The target is the bacterial ribonuclease VapC: MSGLKYILDTNIIIGLLKANPTAIALAESVRLDLGECAISQITRMELLGCKGISEAEESSIHQFLACCVVLMIDETVECEAIRFRKHSSLKLPDAIIAATAQVHNLNLLSLDERLVSQYERAVKDNR

The starting nanobody, numbered sequentially along its chain: QVQLQESGGGLVQPGGSLRLSCAASGFTSSFSPMGWFRQAPGKEREFVAASISRIGLANYADSVKGRFTISTDNAKNTVYLQMNSLNSGDTAVYYCAALEVRPGENVRTSGYAYWGQGTQVTVSS

Modelled complex:
Amino acid sequence: MSGLKYILDTNIIIGLLKANPTAIALAESVRLDLGECAISQITRMELLGCKGISEAEESSIHQFLACCVVLMIDETVECEAIRFRKHSSLKLPDAIIAATAQVHNLNLLSLDERLVSQYERAVKDNR
Amino acid sequence: QVQLQESGGGLVQPGGSLRLSCAASGFTSSFSPMGWFRQAPGKEREFVAASISRIGLANYADSVKGRFTISTDNAKNTVYLQMNSLNSGDTAVYYCAALEVRPGENVRTSGYAYWGQGTQVTVSS
Repeated sequence: MSGLKYILDTNIIIGLLKANPTAIALAESVRLDLGECAISQITRMELLGCKGISEAEESSIHQFLACCVVLMIDETVECEAIRFRKHSSLKLPDAIIAATAQVHNLNLLSLDERLVSQYERAVKDNR
Repeated sequence: QVQLQESGGGLVQPGGSLRLSCAASGFTSSFSPMGWFRQAPGKEREFVAASISRIGLANYADSVKGRFTISTDNAKNTVYLQMNSLNSGDTAVYYCAALEVRPGENVRTSGYAYWGQGTQVTVSS
């Protein structure tokens, strides 16, 4: 809880778990400390709800989640996600991640450059 | 049966460095968070750091960020804690621990299933 700086989306987490060079380089560029990382409840659902997930993959995801803070979708996050859906082209899961980042004042860390750009623009417009 | 053995503790002057090791045996999982805790006399045991052995990523307590680095040697089933810029507040018995991960567990707050015997670190001028 204390000292959270980043919210991670599904694709960077998968990238890190699979040792994707781009994901590793991004994590290194910010000297990523998982104790400063949050994960949305929706991201946990996406990771664990993957069709055909093996027991080993599921275990790896649980171990990763244990090192981070999982943030729940409460009424405040829900309200902001609705606003993002109304005023941007974000799909609902991305709107929830963006809302969570805004509510908790976190930097979005993602391999999806469009999501990062849309989030940054949306944060400026909501100020 | 999982067994954890710490080593590398000792007496060091303020500003000095030490490297702790924790050798693990009997593990059935190659992907378990391993952590370091410490306990000073009369105080509660506190979290220091934890790592996911295969990814090279870690979770650090605020009091040690920037000074301590956790790392692993998976071939030897060993986790290390490099401690730099030591001060008197770092004096404690340091314990290695392994987490049995279940849904909703967190490396900082969960009950760890396996513990080493501890190694003393003393920082004194």

All structures and binding effects here were predicted, and none was measured experimentally.

## Mutant 1

S32→Y in the binder's CDR1 came with V101→P in CDR3. S32 had made a backbone hydrogen bond with target Q63, and V101 had rested against target H62 and Q63. The predicted result was a large loss of affinity, so the starting design remained the current lead. Y32 only grazed Q63, and P101 kept Q63 but lost H62. Binder I52 gained contact with Q63, while framework Y60 and K65 stopped packing against target D33 and E36. Tyrosine may have been too bulky, but neither mutation was tested alone.

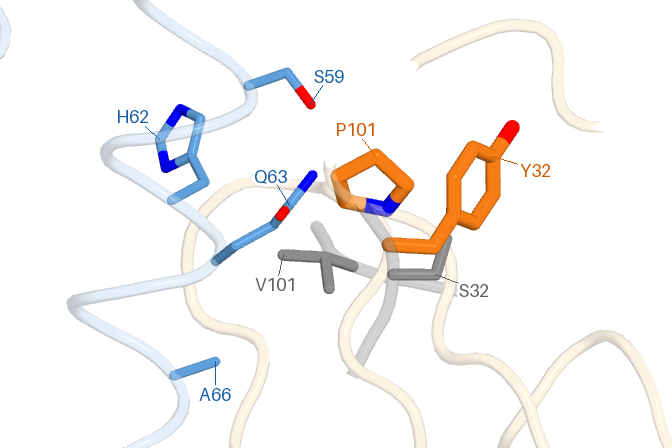
S32→Y and V101→P near target H62, Q63 and A66, with old side chains gray, new ones orange and target residues blue. Here and below, any dashes link polar atoms that lie close in one sampled model; some don't hold up in repeat predictions, and the text doesn't count them.

## Mutant 2

A58→S changed a CDR2 residue whose backbone hydrogen-bonded to that of target L34. The binder's predicted hold loosened, and the mutation was dropped. S58 kept that bond, but binder N106 lost its bond to the target A66 backbone. The contacts did not explain this distant effect.

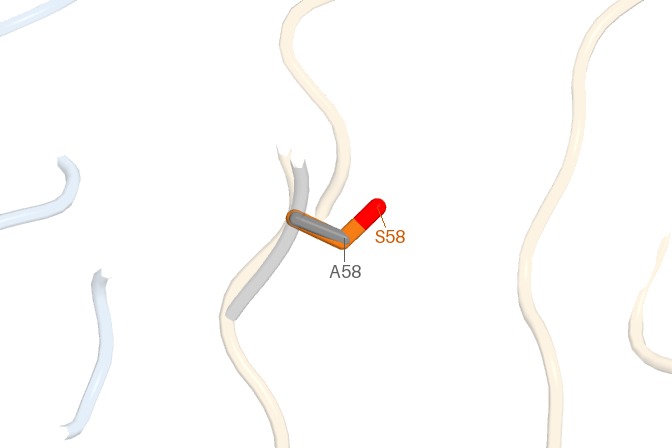
A58→S, with no target residue close enough to be drawn.

## Mutant 3

P33→H replaced a CDR1 contact with target Q63, and N59→R replaced a CDR2 residue that lay against target G35 and hydrogen-bonded to the C67 backbone. The pair was predicted to reduce affinity sharply and was discarded. No reliable pose emerged, and either larger side chain could have crowded the interface.

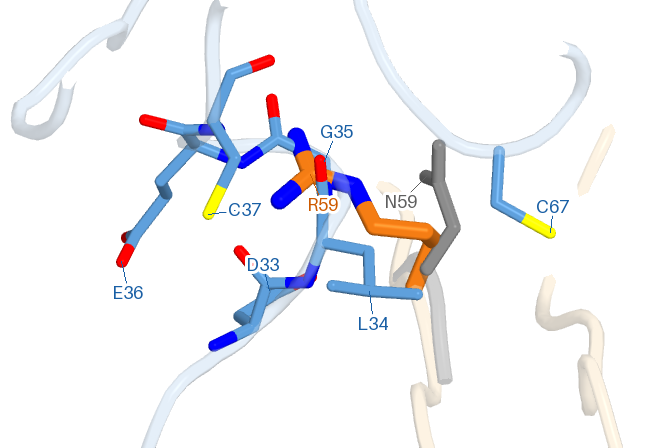
N59→R laid onto the earlier pose, near target L34, G35 and C67.

## Mutant 4

S29→D altered a CDR1 residue that only brushed target Q63. Predicted binding was on par with the current lead, which stayed in place. D29 made no lasting contact, suggesting that this peripheral position offered the new charge no partner.

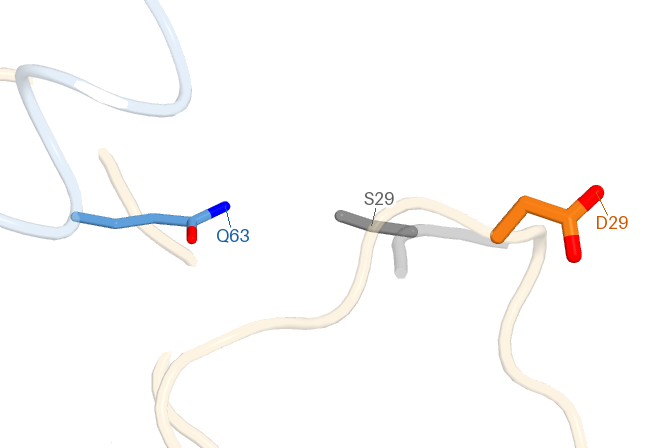
S29→D beside target Q63.

## Mutant 5

L57→F and A58→M changed neighbors in CDR2, where L57 had packed against target L16 and L34, and A58 had paired with the L34 backbone. The mutant was predicted to bind far less strongly and was set aside. Its placement was uncertain; the added bulk may have disturbed the close approach that backbone pairing requires.

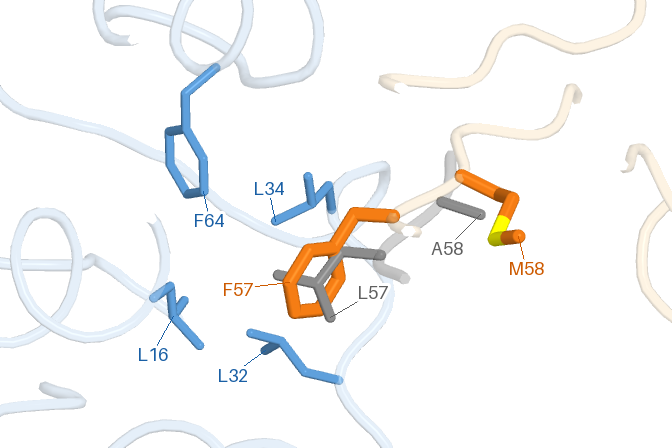
L57→F and A58→M near target L16, L34 and F64.

## Mutant 6

N59→F changed the contact with target G35 and C67, while P103→Y changed a CDR3 contact with target H62. Predicted affinity fell steeply, and neither was kept. The complex had no dependable geometry. Phenylalanine cannot make asparagine's side-chain hydrogen bonds, and losing proline may also have relaxed the loop.

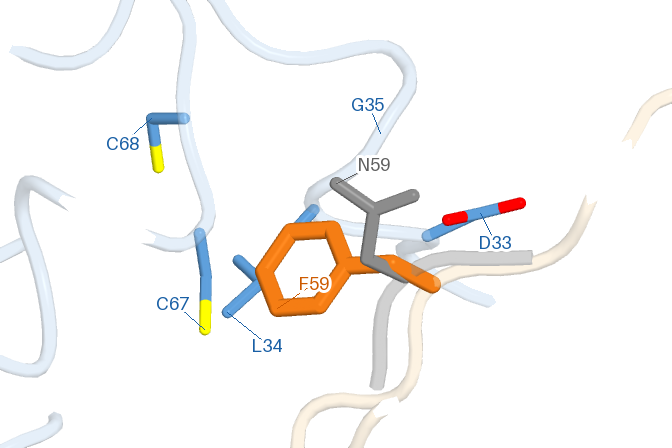
N59→F laid onto the earlier pose, near target G35, C67 and C68.

## Mutant 7

F31→W and P33→S both fell in CDR1. F31 had packed against target S60 and Q63 and made a backbone hydrogen bond with Q63, which P33 also touched. The modelled grip weakened greatly, leaving the current lead in place. With no trustworthy pose, the larger ring and the lost nonpolar contact were both possible causes.

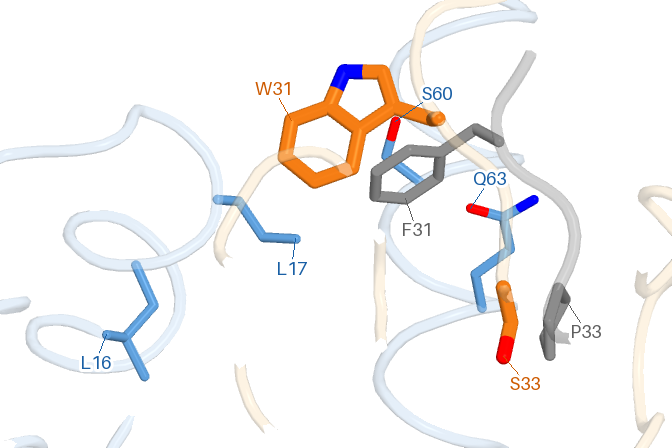
F31→W and P33→S near target L17, S60 and Q63.

## Mutant 8

A58→V put a branched side chain on the residue paired with the target L34 backbone. It was predicted to reduce affinity and was not kept. The pairing survived, but binder I52 lost contact with target F64. Since serine also fared worse, even modest growth here seemed to unsettle contacts elsewhere.

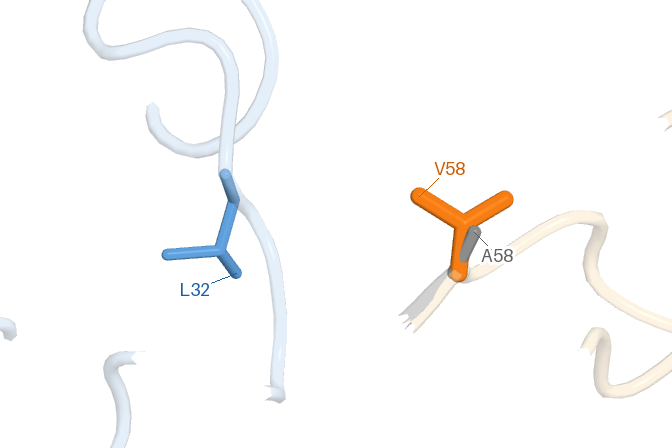
A58→V beside target L32.

## Mutant 9

V101→L lengthened the side chain resting on target H62 and Q63. Computed binding was weaker than that of the current lead, which stood. L101 reached the same residues, while binder Y60 stopped packing against target D33. The extra length added no partner and may have nudged the binder's position.

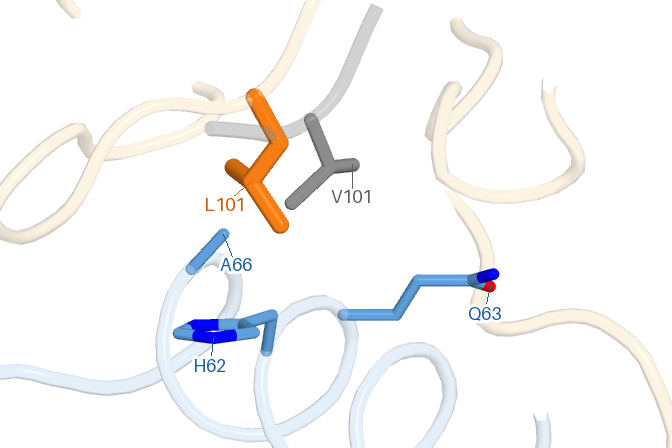
V101→L near target H62, Q63 and A66.

## Mutant 10

L57→A shortened the side chain lying against target L16 and L34. This mutant was expected to bind far less strongly and was discarded. It could not be placed with confidence. As a lone mutation, it suggested that leucine's coverage of this hydrophobic patch was a main anchor.

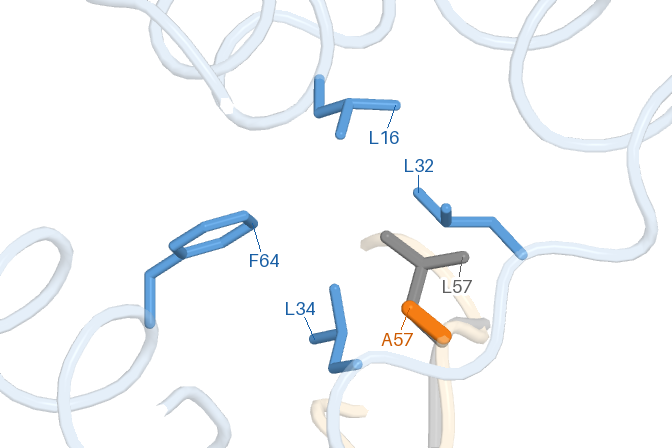
L57→A near target L16, L34 and F64.

## Mutant 11

F31→Y added a hydroxyl to the ring on target S60 and Q63, and N59→E put a charge at the contact with target G35 and C67. A large predicted loss of affinity ruled the pair out. No clear pose was found. Glutamate cannot donate a hydrogen bond to a backbone carbonyl, and target D33 and E36 might have repelled it, though tyrosine could also have contributed.

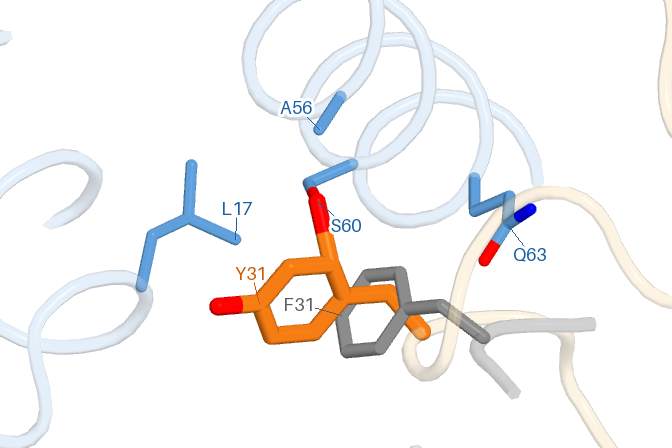
F31→Y near target L17, S60 and Q63.

## Mutant 12

A58→V, at the pairing with target L34, was combined with V101→I, at the contact with target H62 and Q63. The predicted hold loosened greatly, and both were dropped. The binding mode was unresolved. A58→V alone had cost less, so isoleucine probably added to the penalty, at least in this combination.

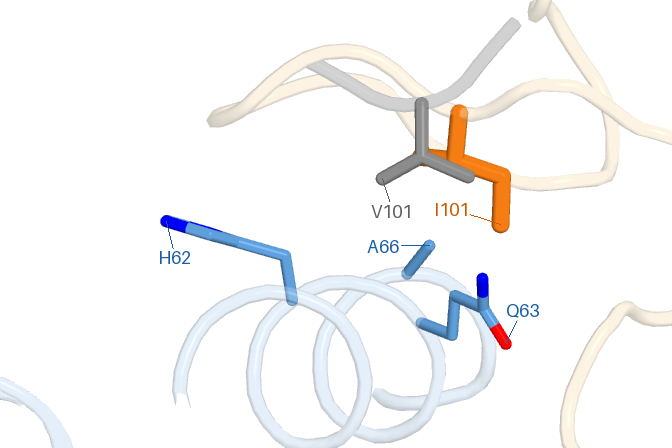
V101→I near target H62, Q63 and A66.

## Mutant 13

F31→Y, at the contact with target S60 and Q63, came with L99→F, at a CDR3 position with no consistent target contact. They were predicted to cut affinity severely and were not retained. No credible pose resulted. Every mutant enlarging residue 31 had fared badly, although each carried a second mutation.

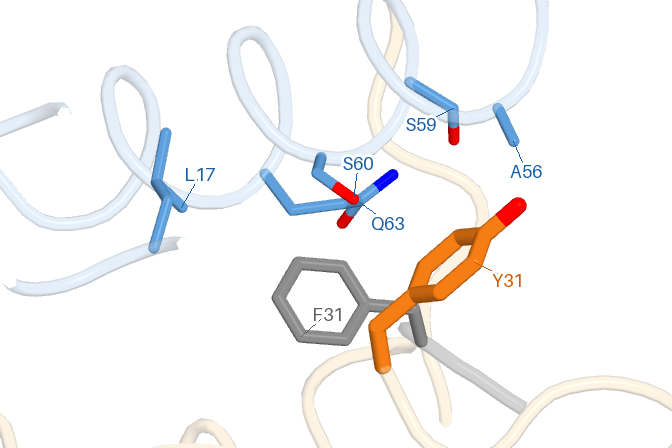
F31→Y near target S59, S60 and Q63.

## Mutant 14

P33→V replaced the proline resting on target Q63. Predicted binding was stronger, and this mutant became the current lead. V33 still packed against Q63, and binder N106 lost its bond to the target C68 backbone, so the contacts did not explain the gain. Valine may have kept a compact nonpolar contact while freeing the CDR1 backbone.

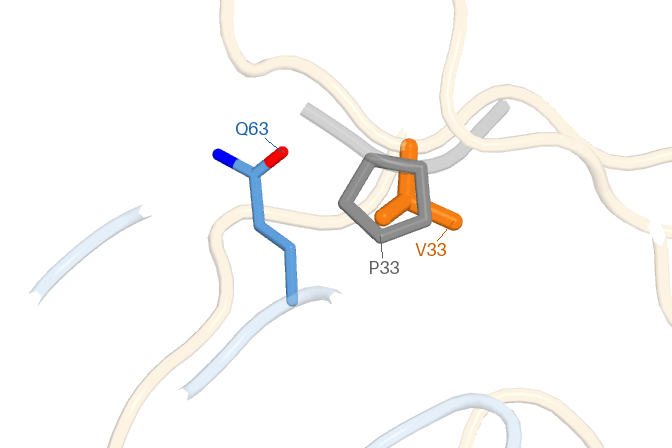
P33→V beside target Q63.

## Mutant 15

F31→S and V101→P were added to the V33 design. By then F31 offered only its backbone hydrogen bond with target Q63, while V101 touched target H62 and Q63. The mutant was predicted to bind more strongly and became the current lead, carrying all three mutations forward.

S31 kept the backbone bond, and P101 reached target A66 as well as H62 and Q63. Binder R54 gained hydrogen bonds to target S60 and the L17 backbone, and N106 recovered its bond to target C68, although K65 stopped packing against target E36. Removing the ring may have made room for R54, and proline may have steadied CDR3. Neither could be credited alone, and proline's poor showing alongside S32→Y suggested that context mattered.

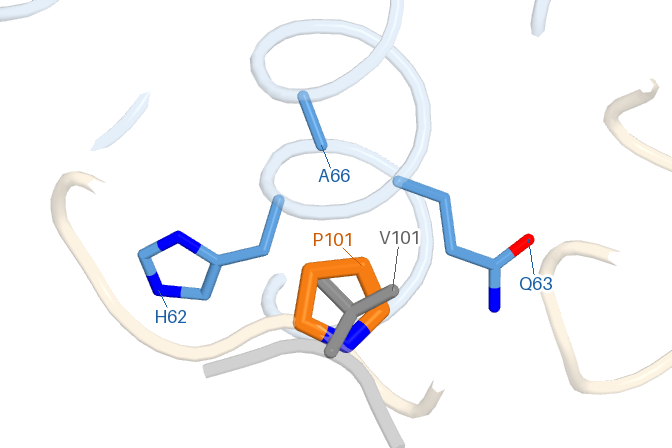
V101→P near target H62, Q63 and A66.

## Mutant 16

I52→Q changed a CDR2 residue nestled against target Q63, F64 and C67, and N106→F changed the CDR3 residue bonded to the target A66 and C68 backbones. Predicted affinity dropped sharply, so neither was adopted. The pose was uncertain. Both plausibly mismatched their sites, putting an amide on a largely nonpolar patch and a ring where hydrogen bonds had been.

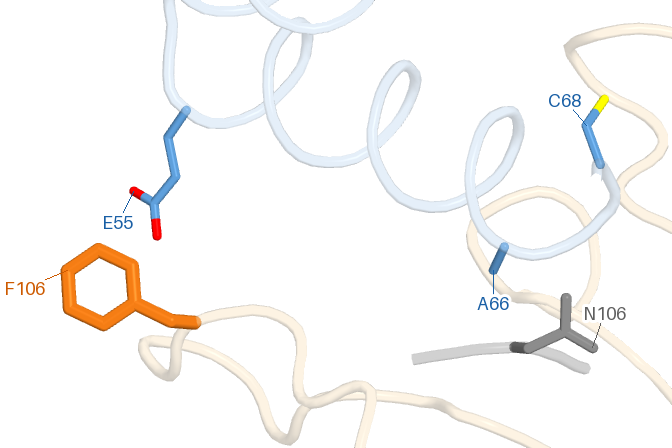
N106→F laid onto the earlier pose, near target A66 and C68.

## Mutant 17

R108→K kept the positive charge of a CDR3 residue that just reached target G35. The computed hold loosened, and arginine was retained. K108 had no stable target contact, while binder K65 regained packing against target E36. These small shifts did not clearly account for the loss.

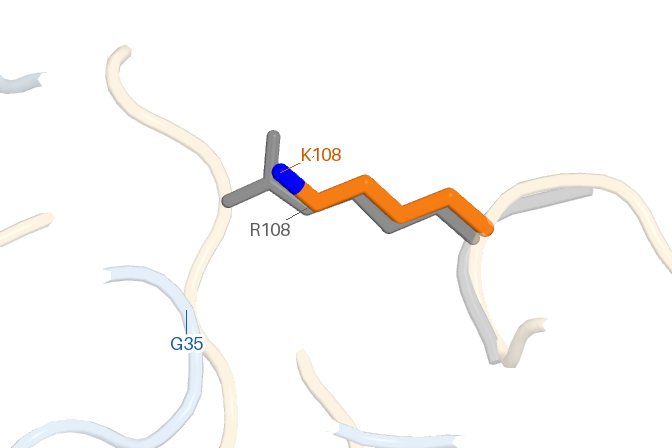
R108→K beside target G35.

## Mutant 18

A58→I changed the residue paired with target L34, and R102→T changed a CDR3 residue without a regular target contact. The pair was predicted to reduce affinity greatly and was dropped. No convincing pose emerged. The loss fitted the other enlargements of A58, though threonine's share was unknown.

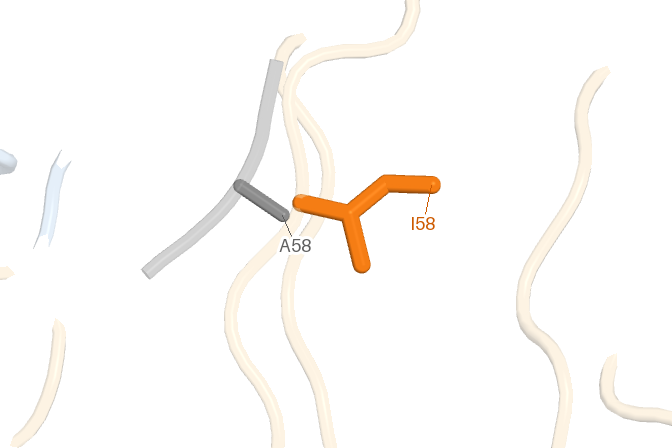
A58→I, with no target residue close enough to be drawn.

## What the predictions favor

The best design was mutant 15, carrying F31→S, P33→V and V101→P. It had a confidently modelled interface and was predicted to bind far better than the start.

Its sequence: QVQLQESGGGLVQPGGSLRLSCAASGFTSSSSVMGWFRQAPGKEREFVAASISRIGLANYADSVKGRFTISTDNAKNTVYLQMNSLNSGDTAVYYCAALEPRPGENVRTSGYAYWGQGTQVTVSS

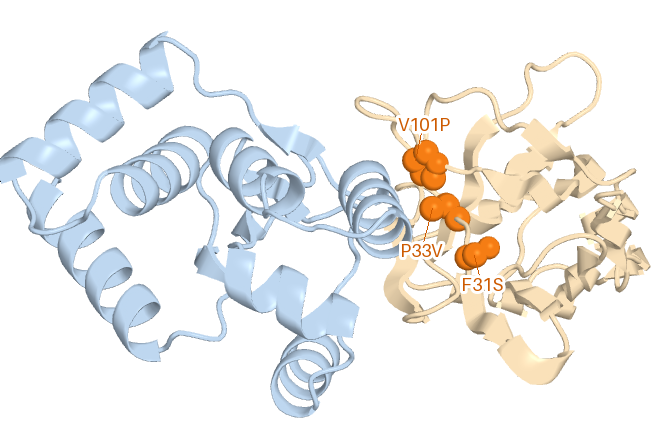
The final complex, with the target pale blue, the binder pale orange and the mutated side chains as orange spheres.

The predictions favored aliphatic side chains at binder I52, I55 and L57, covering target L16, L17, L34, F64 and C67, with L57 the best-supported anchor. Around target H62, Q63 and A66, they favored compact binder residues: S31, V33, P101 and P103.

Polar contacts ran largely to the target's backbone. Binder A58 and V107 paired main chain to main chain with target L34 and A66, while the amides of N59 and N106 bonded to target A66, C67 and C68. Binder R54 reached target L17 and S60, and framework Y60 and K65 engaged target D33 and E36, the latter through a salt bridge.

Single mutations argued against shortening L57, enlarging A58, or using leucine at 101 or lysine at 108. Paired mutations cautioned, less conclusively, against larger rings in CDR1, a polar residue at 52, and replacing either interface asparagine.